Mutations in a minibinder against ATP synthase subunit delta

The target was ATP synthase subunit delta from Pseudomonadota, possibly a single domain of it.

Target sequence: MAELKTVARPYAKAVFEVAREQGHIVEWADMLNVLASVTVEPKLKKALGNPAFSAEEKANALADVCAEVTTEQGKAFLLALAVNKRLSLLPAISELFLQFKLNFEKAVNVQFTSAFELTAEQTQALAASLAKKLDRTVNLTSETDASLIGGVVIRTGDLIIDGSVRGKLAKLAEAINS

Starting binder sequence: MKKVFKNWRKLKNLLKAKFEEDGKDNPEKKEDLKPQAEVTLKLFKSEAEENPENEEDVEEFEEVAKEFEELIEEMQ

Predicted starting complex, target first:
Amino acid sequence: MAELKTVARPYAKAVFEVAREQGHIVEWADMLNVLASVTVEPKLKKALGNPAFSAEEKANALADVCAEVTTEQGKAFLLALAVNKRLSLLPAISELFLQFKLNFEKAVNVQFTSAFELTAEQTQALAASLAKKLDRTVNLTSETDASLIGGVVIRTGDLIIDGSVRGKLAKLAEAINS
Amino acid sequence: MKKVFKNWRKLKNLLKAKFEEDGKDNPEKKEDLKPQAEVTLKLFKSEAEENPENEEDVEEFEEVAKEFEELIEEMQ
């Protein structure tokens, strides 16, 4: 089971990133769930394991059975799995995809306001530091407010922290994880 | 090593054959094939990232990735 998820992880990660970029995470999750449930059916599992069928035949058969949910990119994904002899990984891929989806939905939105505009490099470093401390995906937005006169304001949900970025990162991590 | 890249080149060649058979002269099919090639390239890169190997494998990875990118460019 652990080895199966290790081999499945790059496939799940790739299609999750595709789905996230497109704004179609729910559609991909539903498609993967249906595909995974079909691959464990005894009759189809036996057919997918049959060496007399080509990779293309196996991928097309699975796509046809699940035609209501299978997109053109889904068909390409199935073909890639079939050619690499990894169609049996679909249950593990679906499970990992759902885990990535749940983690993405747990992402925290952080508003960062400072007296001066942050560079792109500073913004990226702050987002990475927050993500590491919070053990979450951070959606960072930054704003400039000259009236602050030194220091920063960090907002996430109803929580507001005013002070140095270093000290406030520690307090924010404590508040979110408690 | 050679088996891993052989499968991905097979996938690239299948996409290229589909593009040359149908997609070159049919804009609707071309629109369908480009996202398919892009997903396939992303899968290849993700698998390669999980399995770092010697310098020879890095060179082969870059060559295969370039072949996919060139195919996607033809599909514009």

All structures and binding outcomes described here came from computational prediction, and none was measured.

Step 1. The mutations N7S and L43H were made together in the starting design, and predicted affinity was far lower. In binder helix 1, Asn7 had touched target Val83 and hydrogen-bonded to Asn84, while in helix 2, Leu43 had rested against target Tyr11, Ala14 and Phe77. The variant could not be placed reliably on the target. A polar histidine may have suited that hydrophobic patch poorly, and serine may have been too short to reach Asn84, but the effects were not separated. The starting design remained the running best.

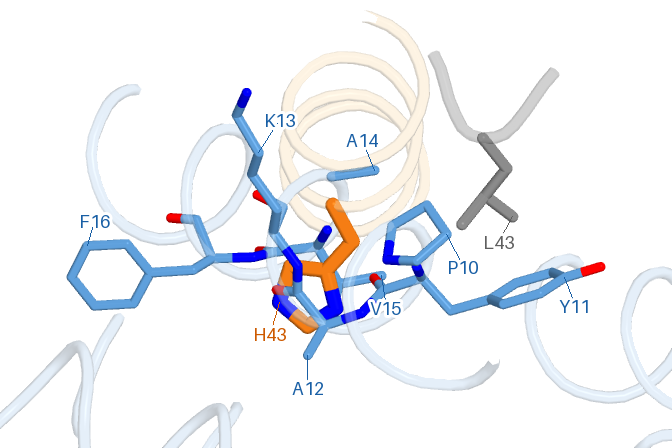
L43H near target Tyr11, Ala14 and Val15, with the variant overlaid on the earlier design's pose, the old side chain in gray, the new one in orange and target residues in blue. Each close-up shows one of several predicted models, with close polar atoms joined by dashes; a bond that most other predictions lack is treated as absent in the text.

Step 2. Pairing L11F with L14V in helix 1 gave a much lower predicted affinity. Binder Leu11 had fitted against target Leu79, Ala80 and Val83, and binder Leu14 against target Glu56. No dependable binding mode emerged for the variant. Phenylalanine could have crowded the first site, or the shorter, branched valine could have weakened the helix or its contact. Neither mutation was kept.

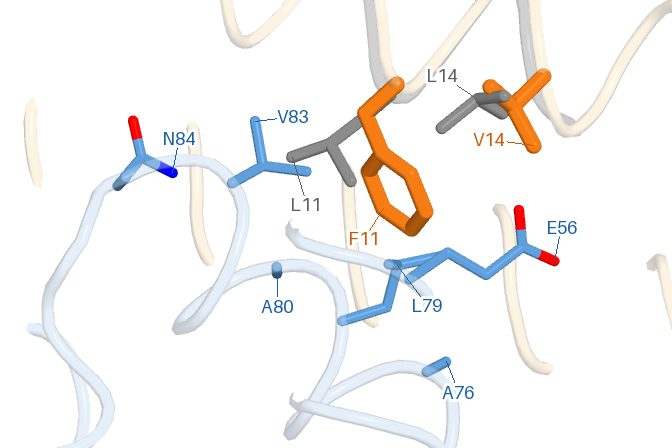
L11F and L14V with target Glu56, Leu79, Ala80 and Val83.

Step 3. With S46L in helix 2, predicted affinity was far lower, and the mutation was discarded. Binder Ser46 had sat against target Pro10 and hydrogen-bonded to its backbone. Leucine has no hydroxyl for that bond and needs more room, either of which could explain why the variant's position on the target became uncertain.

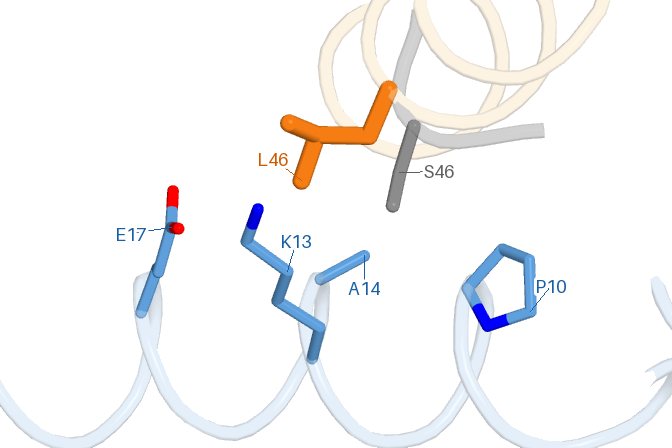
S46L beside target Pro10, Lys13, Ala14 and Glu17.

Step 4. The helix 2 mutations E49L and E50D left predicted affinity about the same. Binder Glu49 had formed a salt bridge with target Lys13, whereas Leu49 found no lasting partner. Binder Asp50 touched target Pro10 as the glutamate had. The salt bridge therefore seemed dispensable, as charge pairs exposed to water often are. The running best did not change.

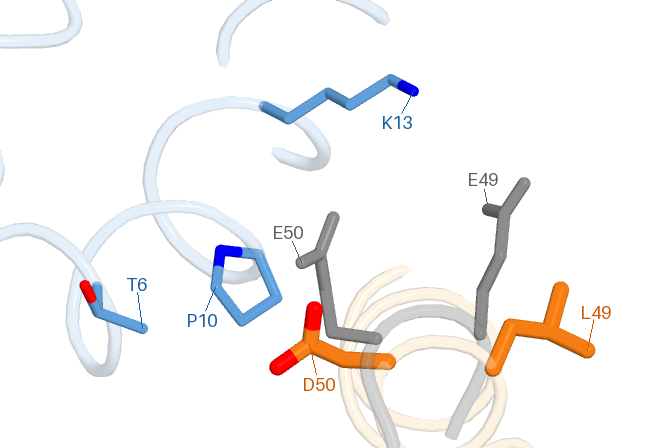
E49L and E50D with target Thr6, Pro10 and Lys13.

Step 5. L11V in helix 1 was combined with K42R in helix 2, and predicted affinity was essentially unchanged. Binder Val11 still met target Ala80 and Val83 but no longer reached Leu79. Binder Arg42 retained the lysine's contact with target Val18 and its salt bridge to Glu21, and added a bridge to Glu17. Elsewhere, binder Lys10 and Leu14 picked up target Val83 and Leu79, respectively, while binder Asn7 lost its hydrogen bond to target Asn84. Gains and losses may have cancelled, and the pair was not adopted.

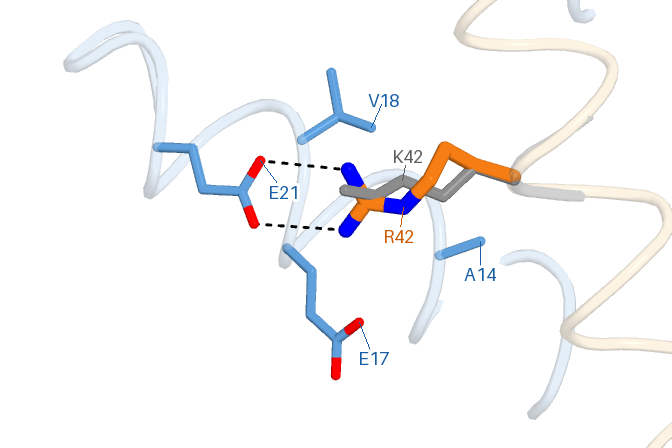
K42R near target Ala14, Glu17, Val18 and Glu21.

Step 6. S46W made predicted affinity much lower and was dropped. The indole ring replaced the hydroxyl that had bonded to the backbone of target Pro10, and no trustworthy complex was obtained. Together with S46L, this suggested that binder position 46 needed a small side chain, a hydrogen bond at short range, or both.

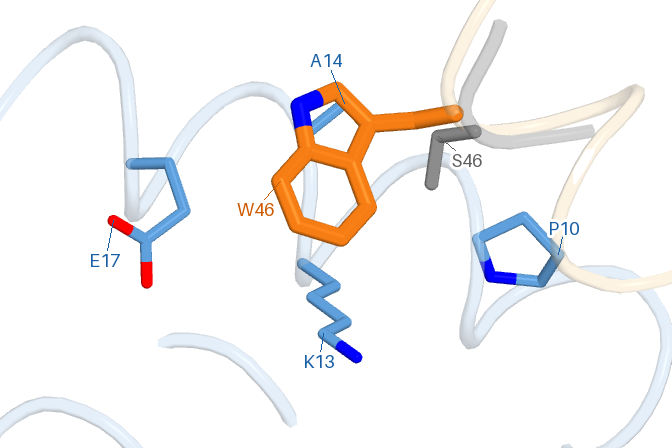
S46W beside target Pro10, Lys13, Ala14 and Glu17.

Step 7. The single mutation L43A lowered predicted affinity. Binder Ala43 only grazed target Tyr11 and Ala14 and fell short of Phe77. Binder Lys42 gained a contact with target Ala14, but binder Leu14 left target Glu56, and binder Gln36 lost its hydrogen bond to target Glu72. Removing most of the leucine side chain probably left the hydrophobic patch underfilled. Leu43 was retained.

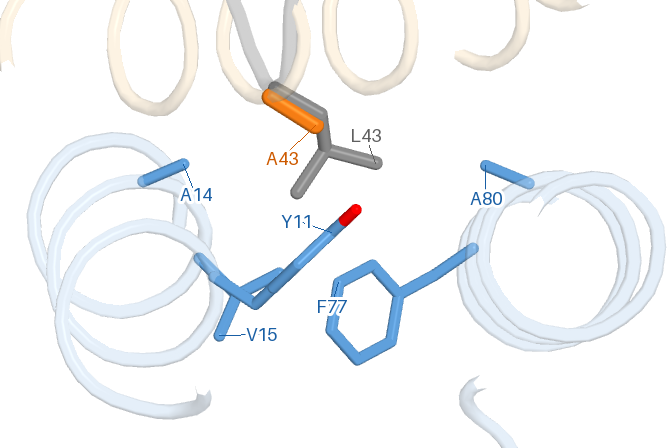
L43A facing target Tyr11, Ala14 and Phe77.

Step 8. After P35V in helix 2, predicted affinity was lower. Binder Pro35 had both touched target Gln73 and made a backbone hydrogen bond to it, and Val35 kept the contact without the bond. Binder Lys18 gained a salt bridge with target Glu56, but binder Leu14 lost its contact there. Also lost were the binder's Asn7 hydrogen bond to target Asn84 and its Gln36 packing against target Glu72. Such scattered changes suggested that proline's rigid ring had helped set the binder's local shape and seating. The starting design was still the running best.

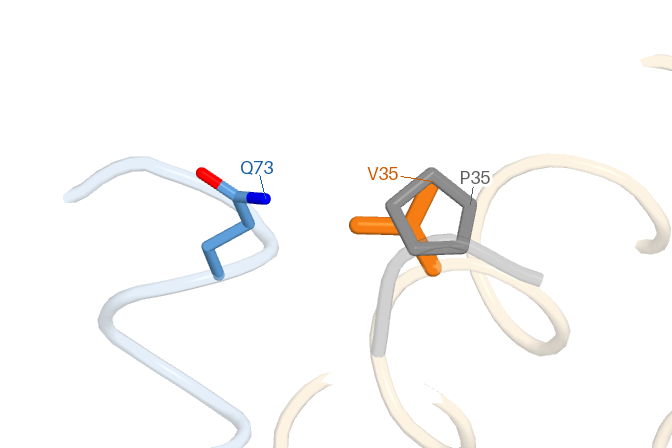
P35V next to target Gln73.

Step 9. V39L and K42R, both in helix 2, gave a higher predicted affinity. Binder Val39 had touched target Val18 and Gln73, and the longer Leu39 also reached Trp28 and Phe77. Binder Arg42 again paired with target Glu17 and Glu21 while lying against Val18. In exchange, binder Trp8 and Leu43 lost touch with target Ala80 and Ala14, respectively, and binder Gln36 lost its hydrogen bond to target Glu72. Fuller packing against the aromatic rings was a plausible cause, since K42R had brought no gain alongside L11V, but neither mutation was tested alone. This variant became the running best.

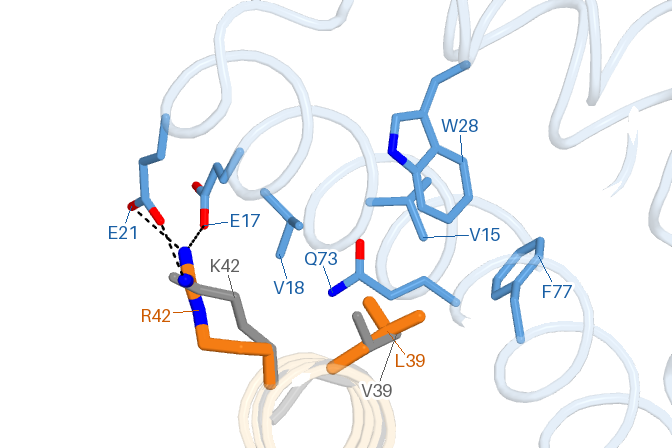
V39L and K42R with target Glu17, Val18, Glu21, Trp28, Gln73 and Phe77.

Step 10. E74L in helix 3 made no appreciable difference to predicted affinity. Neither glutamate nor leucine at this binder position engaged the target consistently, so the added hydrophobic surface presumably had nothing to bind. The mutation was not carried forward.

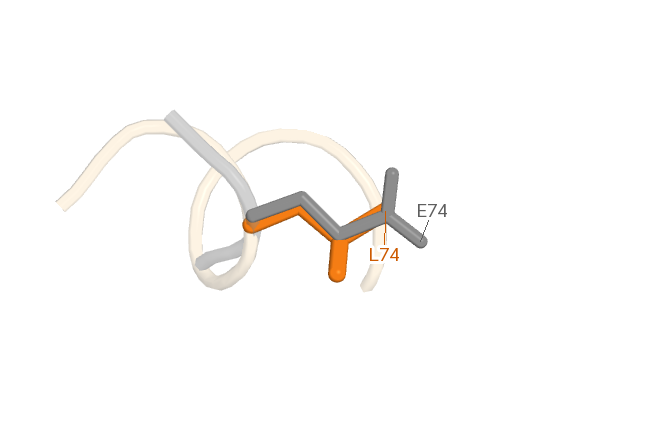
E74L, with no target residue near enough to be drawn.

Step 11. Predicted affinity held about level with E47D in helix 2. Binder Glu47 had hydrogen-bonded to target Tyr11 and formed a salt bridge with Arg86. The shorter Asp47 preserved only the salt bridge, which implied that the bond to the tyrosine contributed little. The running best kept Glu47.

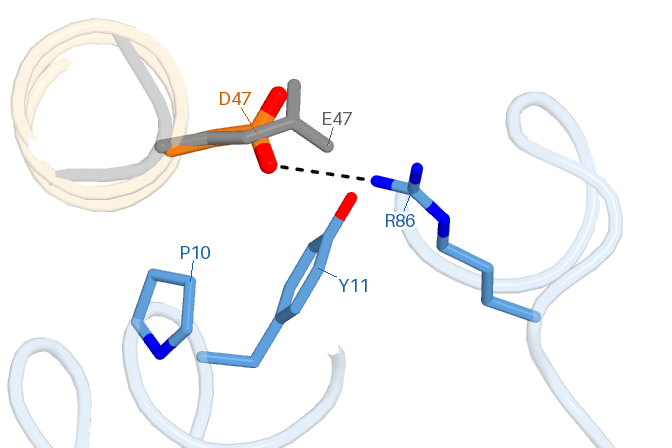
E47D near target Pro10, Tyr11 and Arg86.

Step 12. When Q36Y and L43V were introduced into helix 2, predicted affinity was far lower. Binder Gln36 had lain against target Glu72 and Ala76, whereas Tyr36 met Lys75 and Ala76. Binder Val43 kept target Tyr11 and Phe77 and added Ala14. Binder Trp8, Leu39 and Ser46 gained contacts with target Ala80, Ala76 and Ala14, respectively, while binder Asn7 lost its hydrogen bond to target Asn84. These contacts did not account for so large a drop. Tyrosine's bulk or valine's weaker preference for helices may have contributed, and both mutations were discarded.

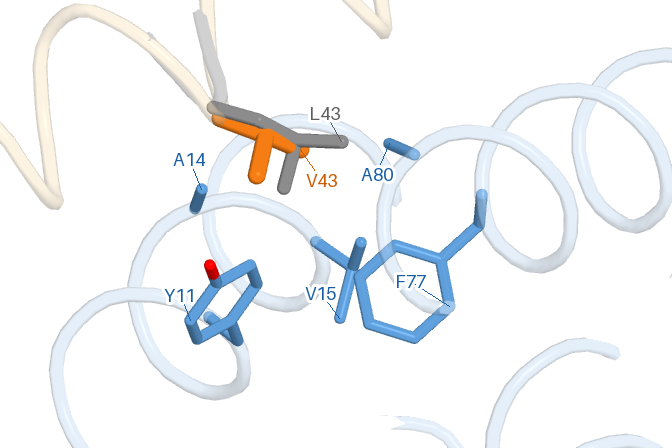
L43V facing target Tyr11, Ala14, Phe77 and Ala80.

Step 13. D32I in helix 2 resulted in a higher predicted affinity. In the running best, binder Asp32 had only brushed target Glu72, whereas Ile32 settled against it. The mutation probably relieved repulsion between like charges and offered a nonpolar surface to the glutamate's carbon chain. Binder Asn7 and Gln36 also gained hydrogen bonds to the target backbone, at Val83 and Glu72, respectively. D32I joined V39L and K42R in the running best.

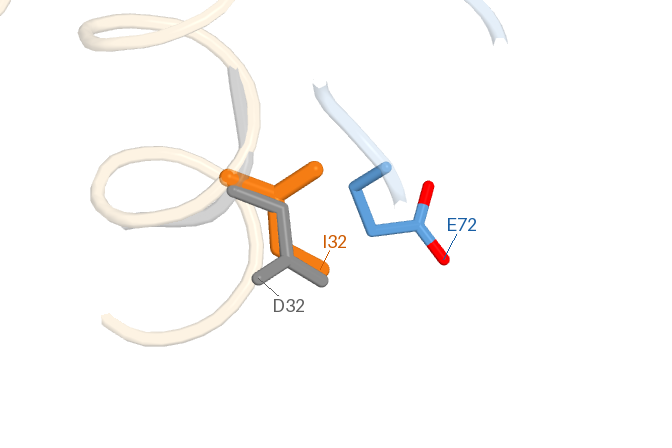
D32I next to target Glu72.

Step 14. E47D was made again, now in the design carrying Ile32, and predicted affinity stayed much the same. As before, binder Asp47 held the salt bridge to target Arg86 and gave up the hydrogen bond to Tyr11. Either acidic side chain appeared adequate, and the mutation was not taken up.

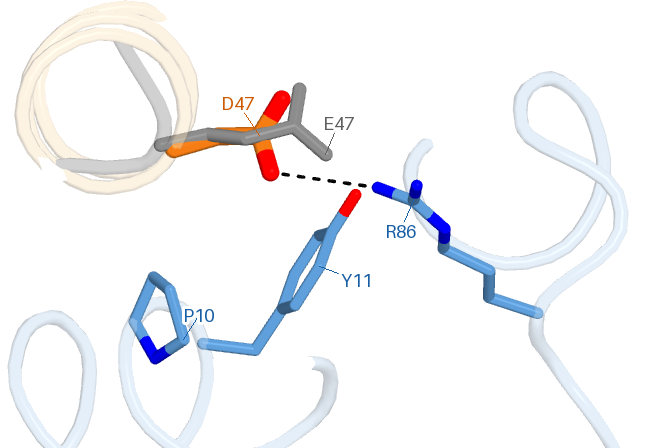
E47D with target Pro10, Tyr11 and Arg86.

Step 15. Combining E47D with E59R produced no clear shift in predicted affinity. Binder Asp47 again paired with target Arg86 without bonding to Tyr11. Binder position 59, in helix 3, had no persistent target contact as glutamate or arginine, which probably explained why a charge reversal was tolerated. The running best stood.

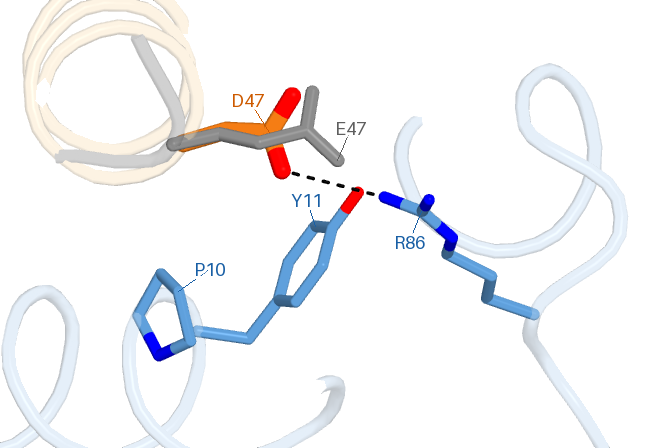
E47D beside target Pro10, Tyr11 and Arg86.

Step 16. For E47D with K66R, predicted affinity was comparable to that of the running best. Binder Asp47 once more retained the link to target Arg86 and lost the one to Tyr11. The change at binder position 66 in helix 3 conserved the positive charge, and neither side chain made a stable contact with the target. Neither mutation was kept.

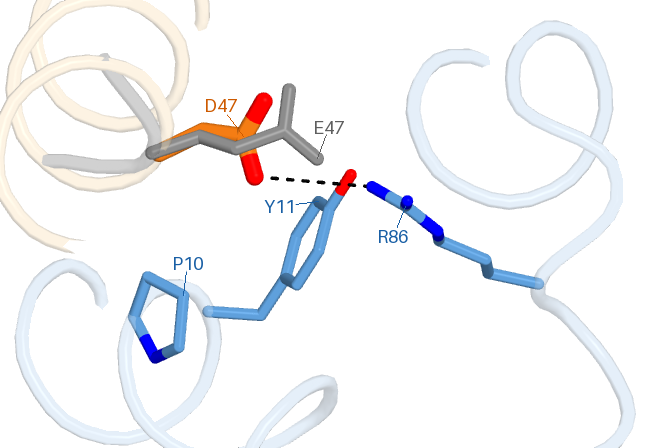
E47D and the neighbouring target residues Pro10, Tyr11 and Arg86.

The best design overall came from step 13. It carried D32I, V39L and K42R, had a confidently modelled interface, and was higher in predicted affinity than the starting design.

Final binder sequence: MKKVFKNWRKLKNLLKAKFEEDGKDNPEKKEILKPQAELTLRLFKSEAEENPENEEDVEEFEEVAKEFEELIEEMQ

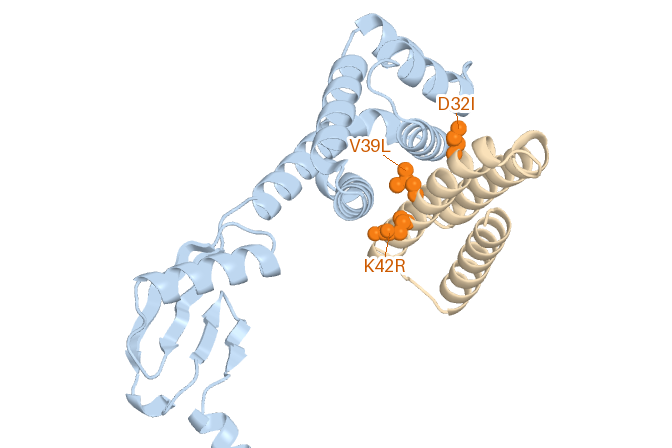
The whole final complex, with the target in pale blue, the binder in pale orange and the side chains changed by D32I, V39L and K42R as orange spheres.

The predictions favored an interface built on binder helix 2, with a hydrophobic centre. Leucine at position 39 reached target Val18, Trp28, Gln73 and Phe77, and leucine at 43 covered target Tyr11 and Phe77. Toward one end of the helix, isoleucine was preferred to aspartate at 32, opposite target Glu72, and proline to valine at 35, with binder Gln36 bonding to the target backbone nearby. Toward the other end, a small, hydrogen-bonding serine at 46 suited target Pro10. Complementary charges flanked the centre: arginine at 42 faced target Glu17 and Glu21, and either acidic residue at 47 faced target Arg86. Helix 1 added Asn7 against target Val83, Trp8 against target Tyr11 and Asn84, Leu11 against target Leu79, Ala80 and Val83, and Leu14 against target Glu56, although none of these was mutated alone.

The predictions argued against bulky side chains at binder position 46, alanine at 43 and valine at 35. They also strongly disfavored N7S with L43H, L11F with L14V, and Q36Y with L43V, without showing which member of each pair was responsible. The mutations tried at positions 49 and 50 and in helix 3 offered no predicted gain.